Antibody Fv design against Holospora nitrogen regulation protein NR(I)

Target, NR(I), possibly a single domain: MKCLIVDDDPGLLSVMHHYLCHHLPLNWMVYAAPNGLIARKLLHQHRGAHILITDRHMPGETGISLLQFTSEIWPNTRFILISSDQENLTIVKEDQSYVHFPHQQRLEGKGIFLKKPFSMNTLLESVQKLTTV

Starting Fv: VH: EVQLVESGGGLVQPGGSLRLSCAASGFTFTDYDIHWVRQAPGKGLEWVGLISPYNGRTIYDPKFQDRATISADNSKNTAYLQMNSLRAEDTAVYYCARLWAPATTYWGQGTLVTVSS VL: DIQMTQSPSSLSASVGDRVTITCRASRDIGYSVNWYQQKPGKAPKVLIYYTDRLKEGVPSRFSGSGSGTDYTLTISSLQPEDFATYYCLQQDNYPLTFGQGTKVEIK

Modelled complex:
């Protein structure tokens, strides 16, 4: 199982990465990227990911844009979208390949929205939920 | 429907300044970066820079960094490109765009800036 | 900065011809290449993303390939509506950079 974590907050990124590495089975590969460009490079190198965990708001390539890209290239990727923002999320789709969180749309069958603040145990449970389906 | 509409183009004298606008609609403005791309008449496309509207962070091509300022007003869903010390070679159509994933790639129709005395 | 050297700068072709356009990057760009078509007076339109993925609605006569530094757009059987200028764009690193463009003209 391959898990990629993307967040431009280096403290939170480090904590999530170490927590998941410690609590997931040893045959999981957990990668961390500080931005969307590094995330794309890691996705290419590892031929995708089974789970993509990304912050919604990042400079450069945003979490929403990265999710849309990943879903187009690796459509079986499941995701966790992290945000502190209370604004309505609607799922914007071009077709069935994409799911956005603007208020006119919703996440369908591919991932979990995780509102900040959250515990590392909640993060782990979200990862485990996505892998048992 | 996603729309990006540029405005503020026109005739400007050398050494002058210009502020272009990119009005956005049909999407959550703070979820996407807005890119500026220009094209001189009969020439190729040239990336100028971007803004991340959520936090106001910008990235520029170094050749524009000392005289371009990209900004956003989230209350108006609008991004701006301010260009200073304009020269004849800055004559171009200026586009704003969302560029990353193809399903989310949208271009405005462009606004023409002519720098001439 | 990553330089994208696109070739040829122009070509003349007939309807039905196979057309090949190349972009060479100054360093490995990790498969992060898009291809755009532009007609006079219009904004660019994406054809290919991530080197080889067709945008929905783009005809299957368009294809992309490549890796590392060398990338190719191919039109297998040129149609009248394909006479346009084509650009590659690398999205591997900032600043984002376009190739110089290839104008495809009727012979």
């Amino acid at each position: 199982m391959k898990c990629l974590i993307v967040d431009d907050d280096p403290g939170l990124l480090s904590v999530m990465h170490h927590y998941l590495c410690h609590h997931l089975p040893l045959n999981w590969m957990v990668y961390a990227a500080p931005n969307g460009l590094i995330a794309r490079k890691l996705l290419h190198q590892h031929r995708g990911a089974h789970i993509l965990i990304t912050d919604r708001h990042m400079p450069g390539e945003t979490g929403i844009s990265l999710l849309q890209f990943t879903s187009e290239i690796w459509p079986n990727t499941r995701f966790i979208l992290i945000s502190s923002d209370q604004e309505n999320l609607t799922i914007v789709k071009e077709d069935q390949s994409y799911v956005h969180f603007p208020h006119q749309q919703r996440l369908e069958g591919k991932g979990i929205f995780l509102k900040k603040p959250f515990s590392m145990n909640t993060l782990l449970e979200s990862v485990q939920k996505l892998t048992t389906v | 429907e996603v729309q990006l509409v540029e405005s503020g183009g026109g005739l400007v004298q050398p050494g002058g300044s210009l502020r272009l606008s990119c009005a956005a609609s049909g999407f959550t403005f703070t979820d996407y970066d807005i890119h500026w791309v220009r094209q001189a008449p009969g020439k190729g496309l040239e990336w100028v820079g971007l803004i991340s509207p959520y936090n106001g962070r910008t990235i520029y091509d170094p050749k524009f960094q000392d005289r371009a300022t990209i900004s956003a007003d989230n209350s108006k869903n609008t991004a701006y490109l301010q260009m200073n010390s304009l020269r004849a070679e800055d004559t171009a159509v200026y586009y704003c765009a969302r560029l990353w994933a193809p399903a989310t790639t949208y271009w405005g129709q462009g606004t023409l800036v002519t720098v001439s005395s | 900065d990553i330089q994208m050297t696109q070739s040829p700068s122009s070509l003349s072709a007939s309807v039905g011809d196979r057309v090949t356009i190349t972009c060479r990057a100054s360093r490995d760009i990790g498969y992060s290449v898009n291809w755009y078509q532009q007609k006079p007076g219009k904004a660019p339109k994406v054809l290919i993303y991530y080197t080889d993925r067709l945008k929905e609605g783009v005809p299957s006569r368009f294809s992309g390939s490549g890796s590392g530094t060398d990338y190719t757009l191919t039109i297998s059987s040129l149609q009248p509506e394909d006479f346009a200028t084509y650009y590659c764009l690398q999205q591997d690193n900032y600043p984002l950079t376009f190739g110089q463009g290839t104008k495809v003209e009727i012979k």

The site on the target combines a loop, Arg56 to Thr62, with a helical surface that includes Leu37, Arg40, Lys41, His44 and residues from Ile64 to Ile73. Binder residues are marked HC (heavy chain) or LC (light chain) and numbered sequentially along each chain; unmarked residues belong to the target.

All structures and outcomes here are in silico predictions from a model of the interface, not measurements. Each candidate is built on and compared with the reference, the best design so far, which is initially the starting Fv.

Candidate 1 has aspartate in place of LC Tyr31, which packs against His44, and tyrosine in place of LC Asp92, which forms a salt bridge with Lys41. Predicted affinity is about the same, and the reference stays. Both new side chains pack against the same partners, and the LC Gly30 backbone gains a hydrogen bond to His44, while HC Asp33 loses its bond to Gly60. The new contacts may offset the lost ones.

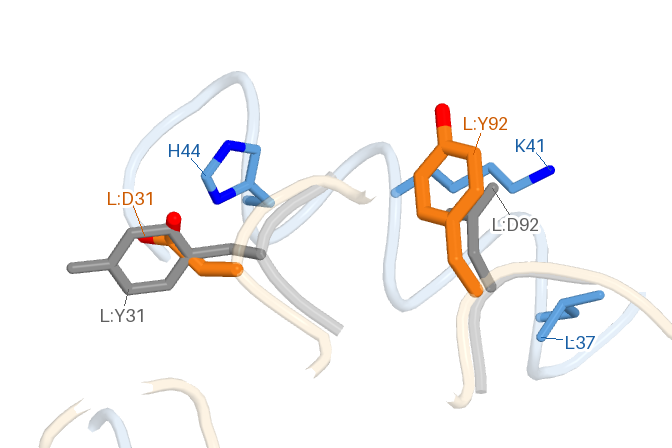
LC Tyr31 to aspartate and LC Asp92 to tyrosine near Leu37, Lys41 and His44, with old side chains gray, new ones orange and target residues blue. Here and below, any dashes link polar atoms that lie close in one sampled model; the text goes by what most predictions agree on, which may be fewer bonds.

Candidate 2 puts tyrosine in place of HC Asp33, which hydrogen-bonds to the Gly60 backbone, and histidine in place of HC Tyr54, which rests on His57. It scores far below the reference. The model cannot place it reliably, so contacts offer no explanation, though a ring at HC 33 may be too bulky so close to the target loop.

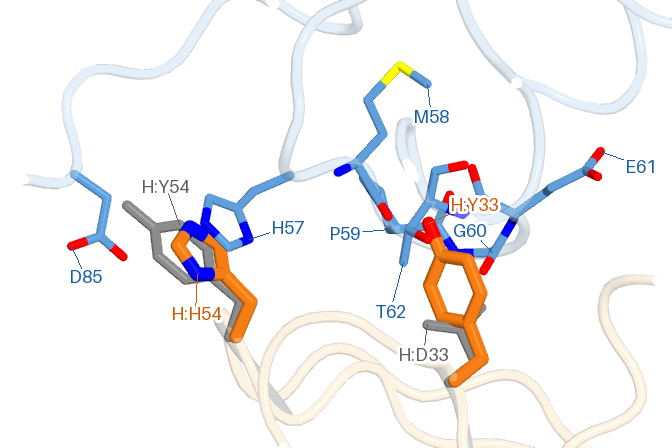
HC Asp33 to tyrosine and HC Tyr54 to histidine, overlaid on the reference pose beside His57 to Thr62 and Asp85.

Candidate 3 tries glutamate in place of the same HC Asp33, with phenylalanine in place of LC Tyr49, a framework residue lying against Ile73. It is predicted to bind better and becomes the reference. HC Glu33 hydrogen-bonds to the backbone of Glu61 and Thr62, and LC Phe49 packs on Glu72 as well as Ile73. The longer acid plausibly reaches the loop's amides more easily, but either substitution could account for the gain.

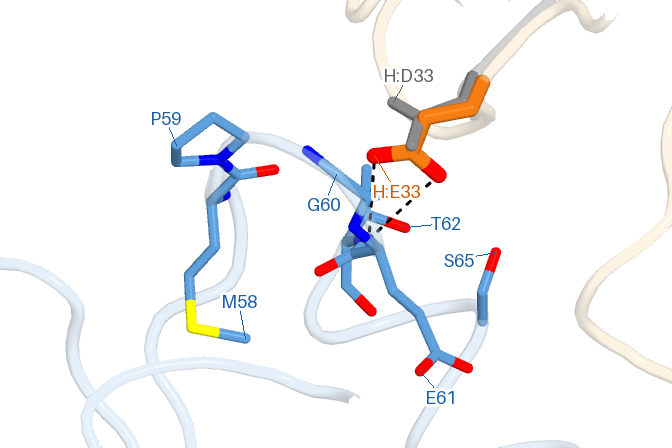
HC Asp33 to glutamate, with Met58 to Thr62 and Ser65.

In candidate 4, histidine stands in place of HC Tyr32, which packs on Ile64 and Gln68 and hydrogen-bonds to the latter, and leucine in place of HC Tyr54, the neighbor of His57. The pair is predicted to impair binding and is dropped. HC Leu54 still meets His57, but HC His32 only grazes the target, probably because the smaller ring falls short of the helix.

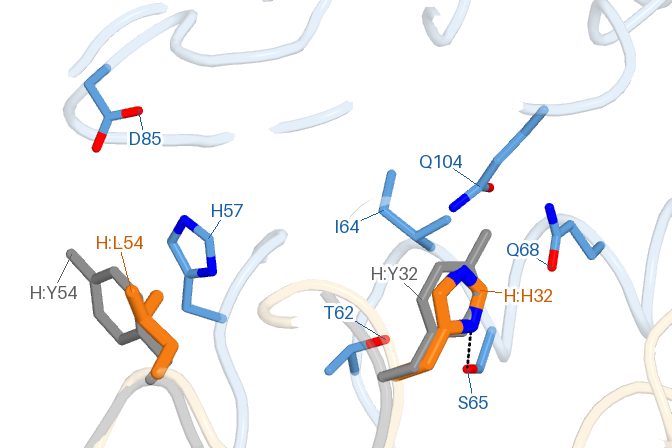
HC Tyr32 to histidine and HC Tyr54 to leucine, with His57, Ile64, Gln68 and nearby target residues.

Candidate 5 alters CDR-H3, with phenylalanine in place of HC Trp100 and aspartate in place of HC Pro102. The tryptophan packs on Leu37, Gly60 and Glu61 and hydrogen-bonds to Arg40 and Gly60; the proline just brushes Eu72's side of the site. Predicted affinity is higher, and both substitutions carry forward. HC Phe100 keeps the packing on Leu37 and Glu61, while HC Asp102 forms a salt bridge with Arg40. Elsewhere, HC Glu33 gains a hydrogen bond to Ser65 and HC Tyr54 one to Asp85. The charge pair may help, as may the closer polar fit around it.

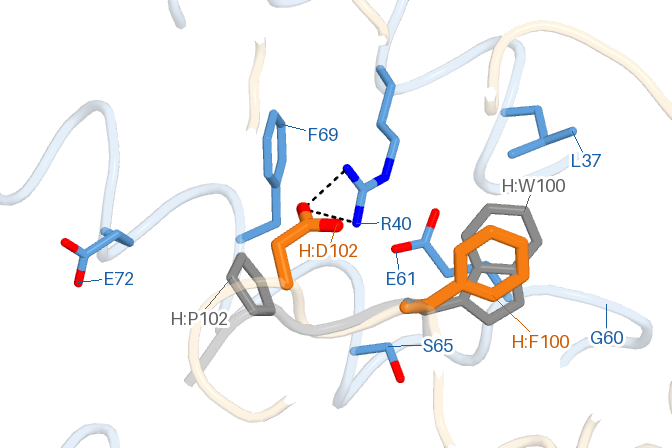
HC Trp100 to phenylalanine and HC Pro102 to aspartate, with Leu37, Arg40, Gly60, Glu61 and Glu72.

Candidate 6 has arginine in place of HC Phe27, which has no stable target contact, and lysine in place of HC Tyr32, the partner of Ile64 and Gln68. The result is a large predicted loss. The pose shifts, and HC Lys32 bonds to Gln68 without the ring's packing. As with histidine, that missing packing may matter. Phenylalanine at HC 27 also commonly supports CDR-H1 from within, a role arginine would fill poorly.

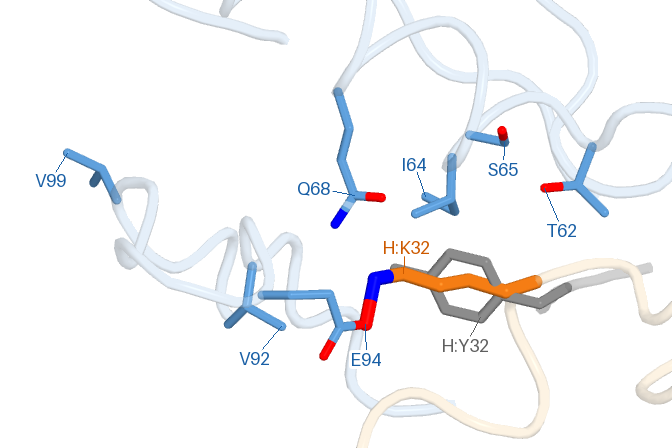
HC Tyr32 to lysine, with Thr62, Ile64, Ser65 and Gln68.

Candidate 7 places alanine at HC Gly26, which makes no lasting target contact, and isoleucine in place of LC Tyr31, next to His44. It is predicted to bind much worse. LC Ile31 still packs on His44, but the pose moves, breaking the hydrogen bonds from LC Tyr50 to His44 and HC Glu33 to Ser65. Since aspartate was tolerated at LC 31, loss of the ring alone is an unlikely cause; the branched side chain or the missing glycine may distort a loop.

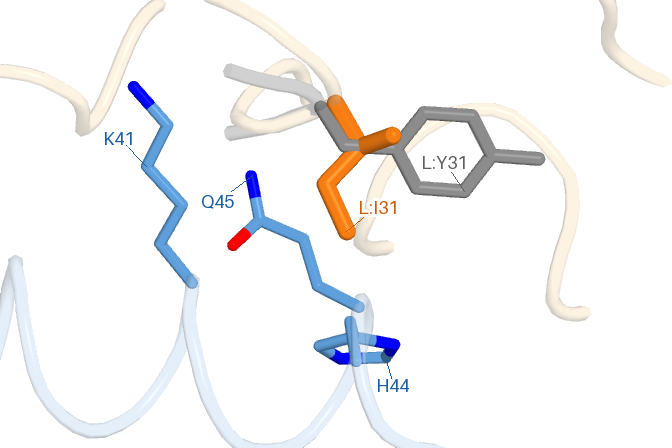
LC Tyr31 to isoleucine near Lys41, His44 and Gln45, with the earlier binder overlaid on the new pose.

Candidate 8 has lysine in place of HC Tyr106, which lacks a steady target contact, and glycine in place of LC Tyr50, which hydrogen-bonds to His44 and packs against it, Phe69, Ile73 and Trp74. Predicted affinity is far lower, with no dependable pose. Glycine would leave that largely hydrophobic patch uncovered, the likelier cause, although the lysine may contribute.

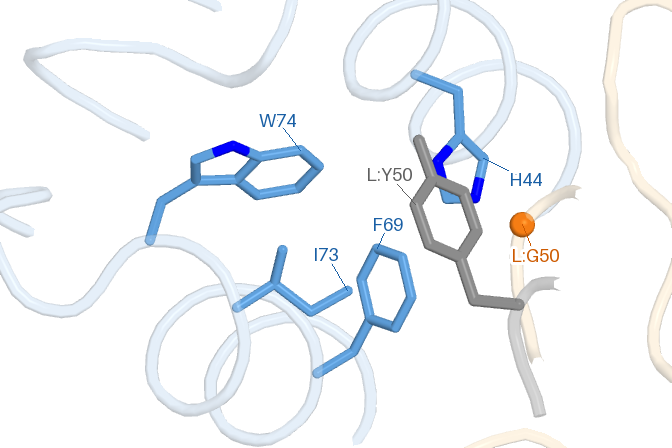
LC Tyr50 to glycine, with His44, Phe69, Ile73 and Trp74.

Candidate 9 puts phenylalanine in place of both HC Asp31 and HC Glu33. The aspartate pairs with Arg56 and contacts Thr62 and Ile64; the glutamate hydrogen-bonds to Thr62 and Ser65. This scores far below the reference, and the docking is uncertain. Phenyl rings can supply neither the charge nor the side-chain hydrogen bonds that this polar stretch appears to favor.

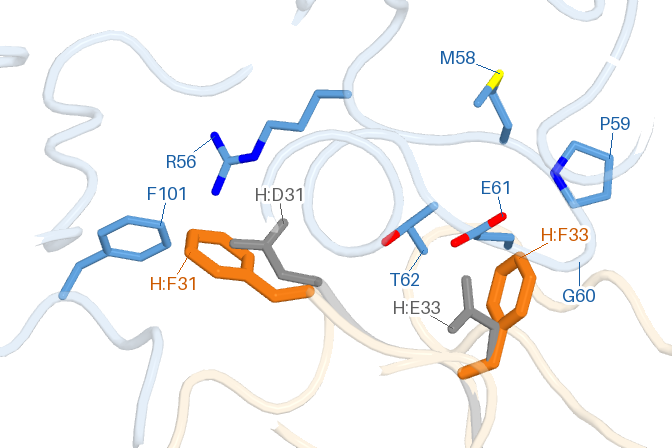
HC Asp31 and HC Glu33 to phenylalanine, overlaid on the reference pose beside Arg56 and Met58 to Thr62.

Candidate 10 restores aspartate in place of HC Glu33, the partner of Thr62 and Ser65, and has asparagine in place of LC Arg53, which packs on Ile73 and hydrogen-bonds to its backbone. A large predicted loss follows, again without a trustworthy pose. The starting Fv docks with aspartate at HC 33, so suspicion falls more on the shorter side chain at LC 53, though neither substitution is isolated.

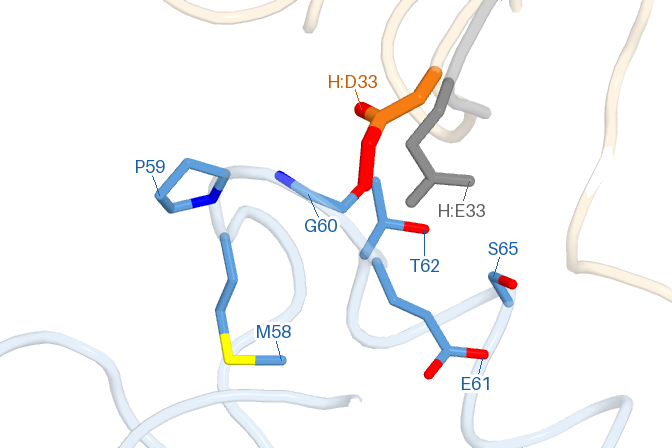
HC Glu33 to aspartate, with Met58 to Thr62 and Ser65.

In candidate 11, leucine is in place of HC Thr28, which has no consistent target contact, and valine in place of LC Arg53, beside Ile73. The pair is predicted to impair binding severely. HC Leu28 picks up packing on Asn88, and HC Tyr54 loses its packing on Asp85. LC Val53 still touches Ile73 but cannot hydrogen-bond to its backbone, which may be the costly difference.

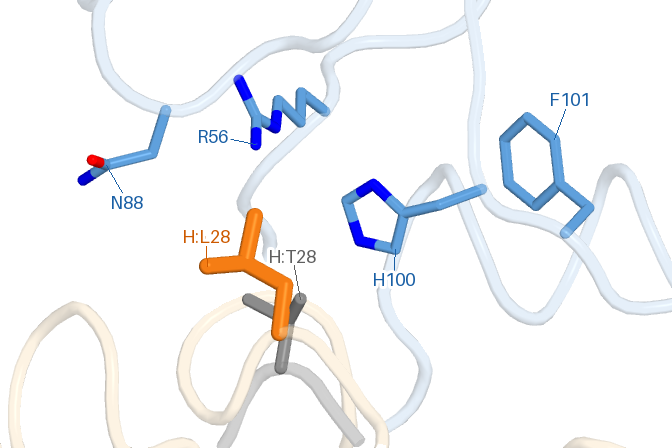
HC Thr28 to leucine, with Arg56, Asn88, His100 and Phe101.

Candidate 12 also has valine in place of LC Arg53, now with phenylalanine in place of LC Tyr94, which packs on Leu37. Predicted affinity is much lower, and no pose is well supported. Every replacement of LC Arg53 accompanies a large predicted loss, suggesting that its reach and hydrogen bonding matter. The effect of removing the LC Tyr94 hydroxyl cannot be separated out.

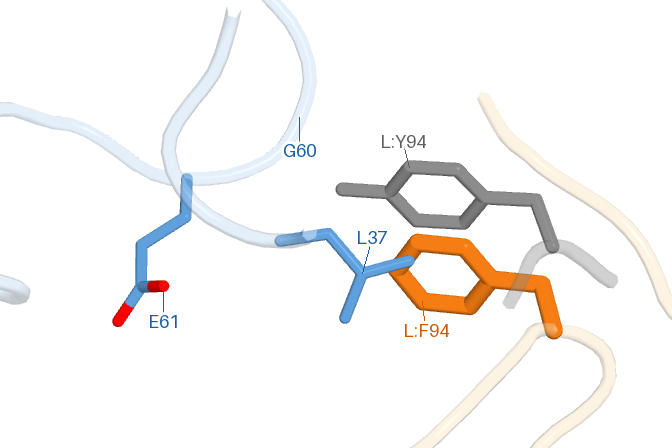
LC Tyr94 to phenylalanine, with Leu37, Gly60 and Glu61.

Candidate 13 changes two salt-bridging residues, with leucine in place of HC Asp102, opposite Arg40, and glutamate in place of LC Asp92, opposite Lys41. It scores about level with the reference, which is retained. LC Glu92 preserves its bridge. HC Leu102 has none, but its backbone and that of HC Ala103 hydrogen-bond to Glu72. These bonds may compensate, so the Arg40 bridge looks replaceable.

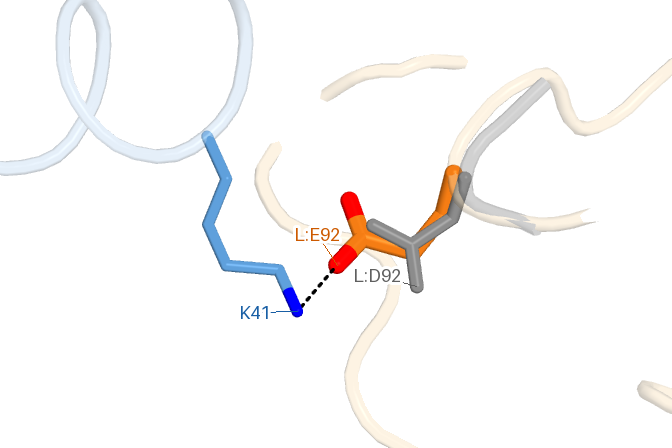
LC Asp92 to glutamate, with Lys41.

Candidate 14 has glutamate in place of HC Asp102, the partner of Arg40, and isoleucine in place of HC Tyr106, which has no steady hold on the target. It is predicted to improve binding and becomes the reference. HC Glu102 keeps the salt bridge, and HC Ile106 likewise makes no lasting contact. The contacts do not explain the gain; a more comfortable reach to Arg40 or an indirect effect on CDR-H3 is possible.

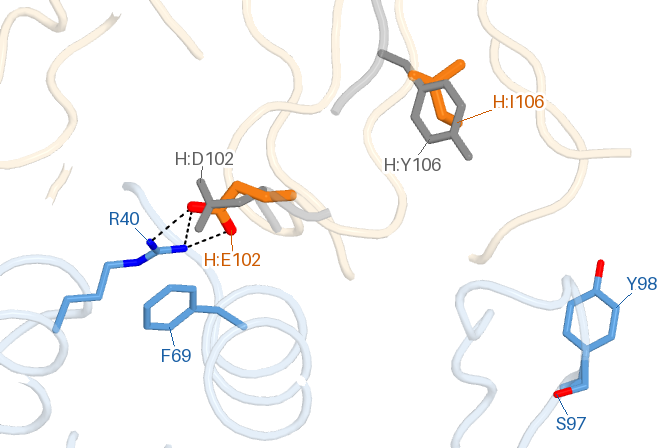
HC Asp102 to glutamate and HC Tyr106 to isoleucine, with Arg40, Phe69, Ser97 and Tyr98.

Candidate 14 is the best design overall, with a confidently modelled interface and predicted binding far better than at the start. It carries HC Glu33, Phe100, Glu102 and Ile106, and LC Phe49.

Final Fv: VH: EVQLVESGGGLVQPGGSLRLSCAASGFTFTDYEIHWVRQAPGKGLEWVGLISPYNGRTIYDPKFQDRATISADNSKNTAYLQMNSLRAEDTAVYYCARLFAEATTIWGQGTLVTVSS VL: DIQMTQSPSSLSASVGDRVTITCRASRDIGYSVNWYQQKPGKAPKVLIFYTDRLKEGVPSRFSGSGSGTDYTLTISSLQPEDFATYYCLQQDNYPLTFGQGTKVEIK

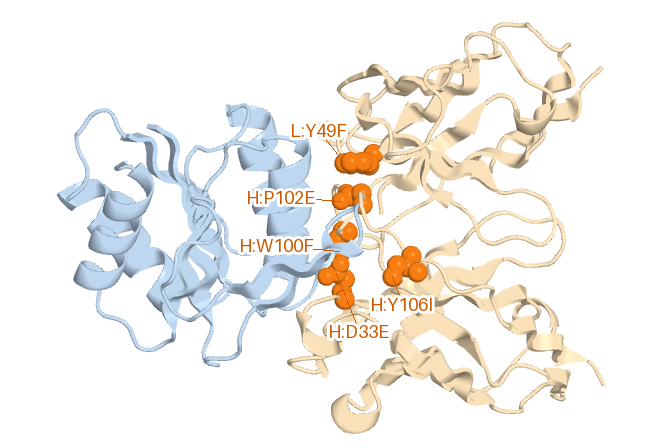
The final complex, with the target pale blue, the binder pale orange and side chains that differ from the start as orange spheres.

Against this target, the predictions favor acids facing the polar loop and nearby basic residues: aspartate at HC 31 for Arg56, glutamate at HC 33 for Thr62 and Ser65, and glutamate at HC 102 for Arg40. On the helices they favor aromatic rings, with tyrosine at HC 32 against Ile64 and Gln68, phenylalanine at HC 100 against Leu37, phenylalanine at LC 49 against Glu72 and Ile73, and tyrosine at LC 50 across His44, Phe69, Ile73 and Trp74. Arginine at LC 53 and tyrosine at HC 54 appear worth keeping, whereas LC 92 is permissive.

The predictions disfavor rings at HC 31 and 33, replacing HC Tyr32, and small side chains at LC 50 and 53. Changes at HC 26 to 28 also accompany large predicted losses despite little direct contact. Because every substitution was made in a pair, these preferences for single positions remain inferences.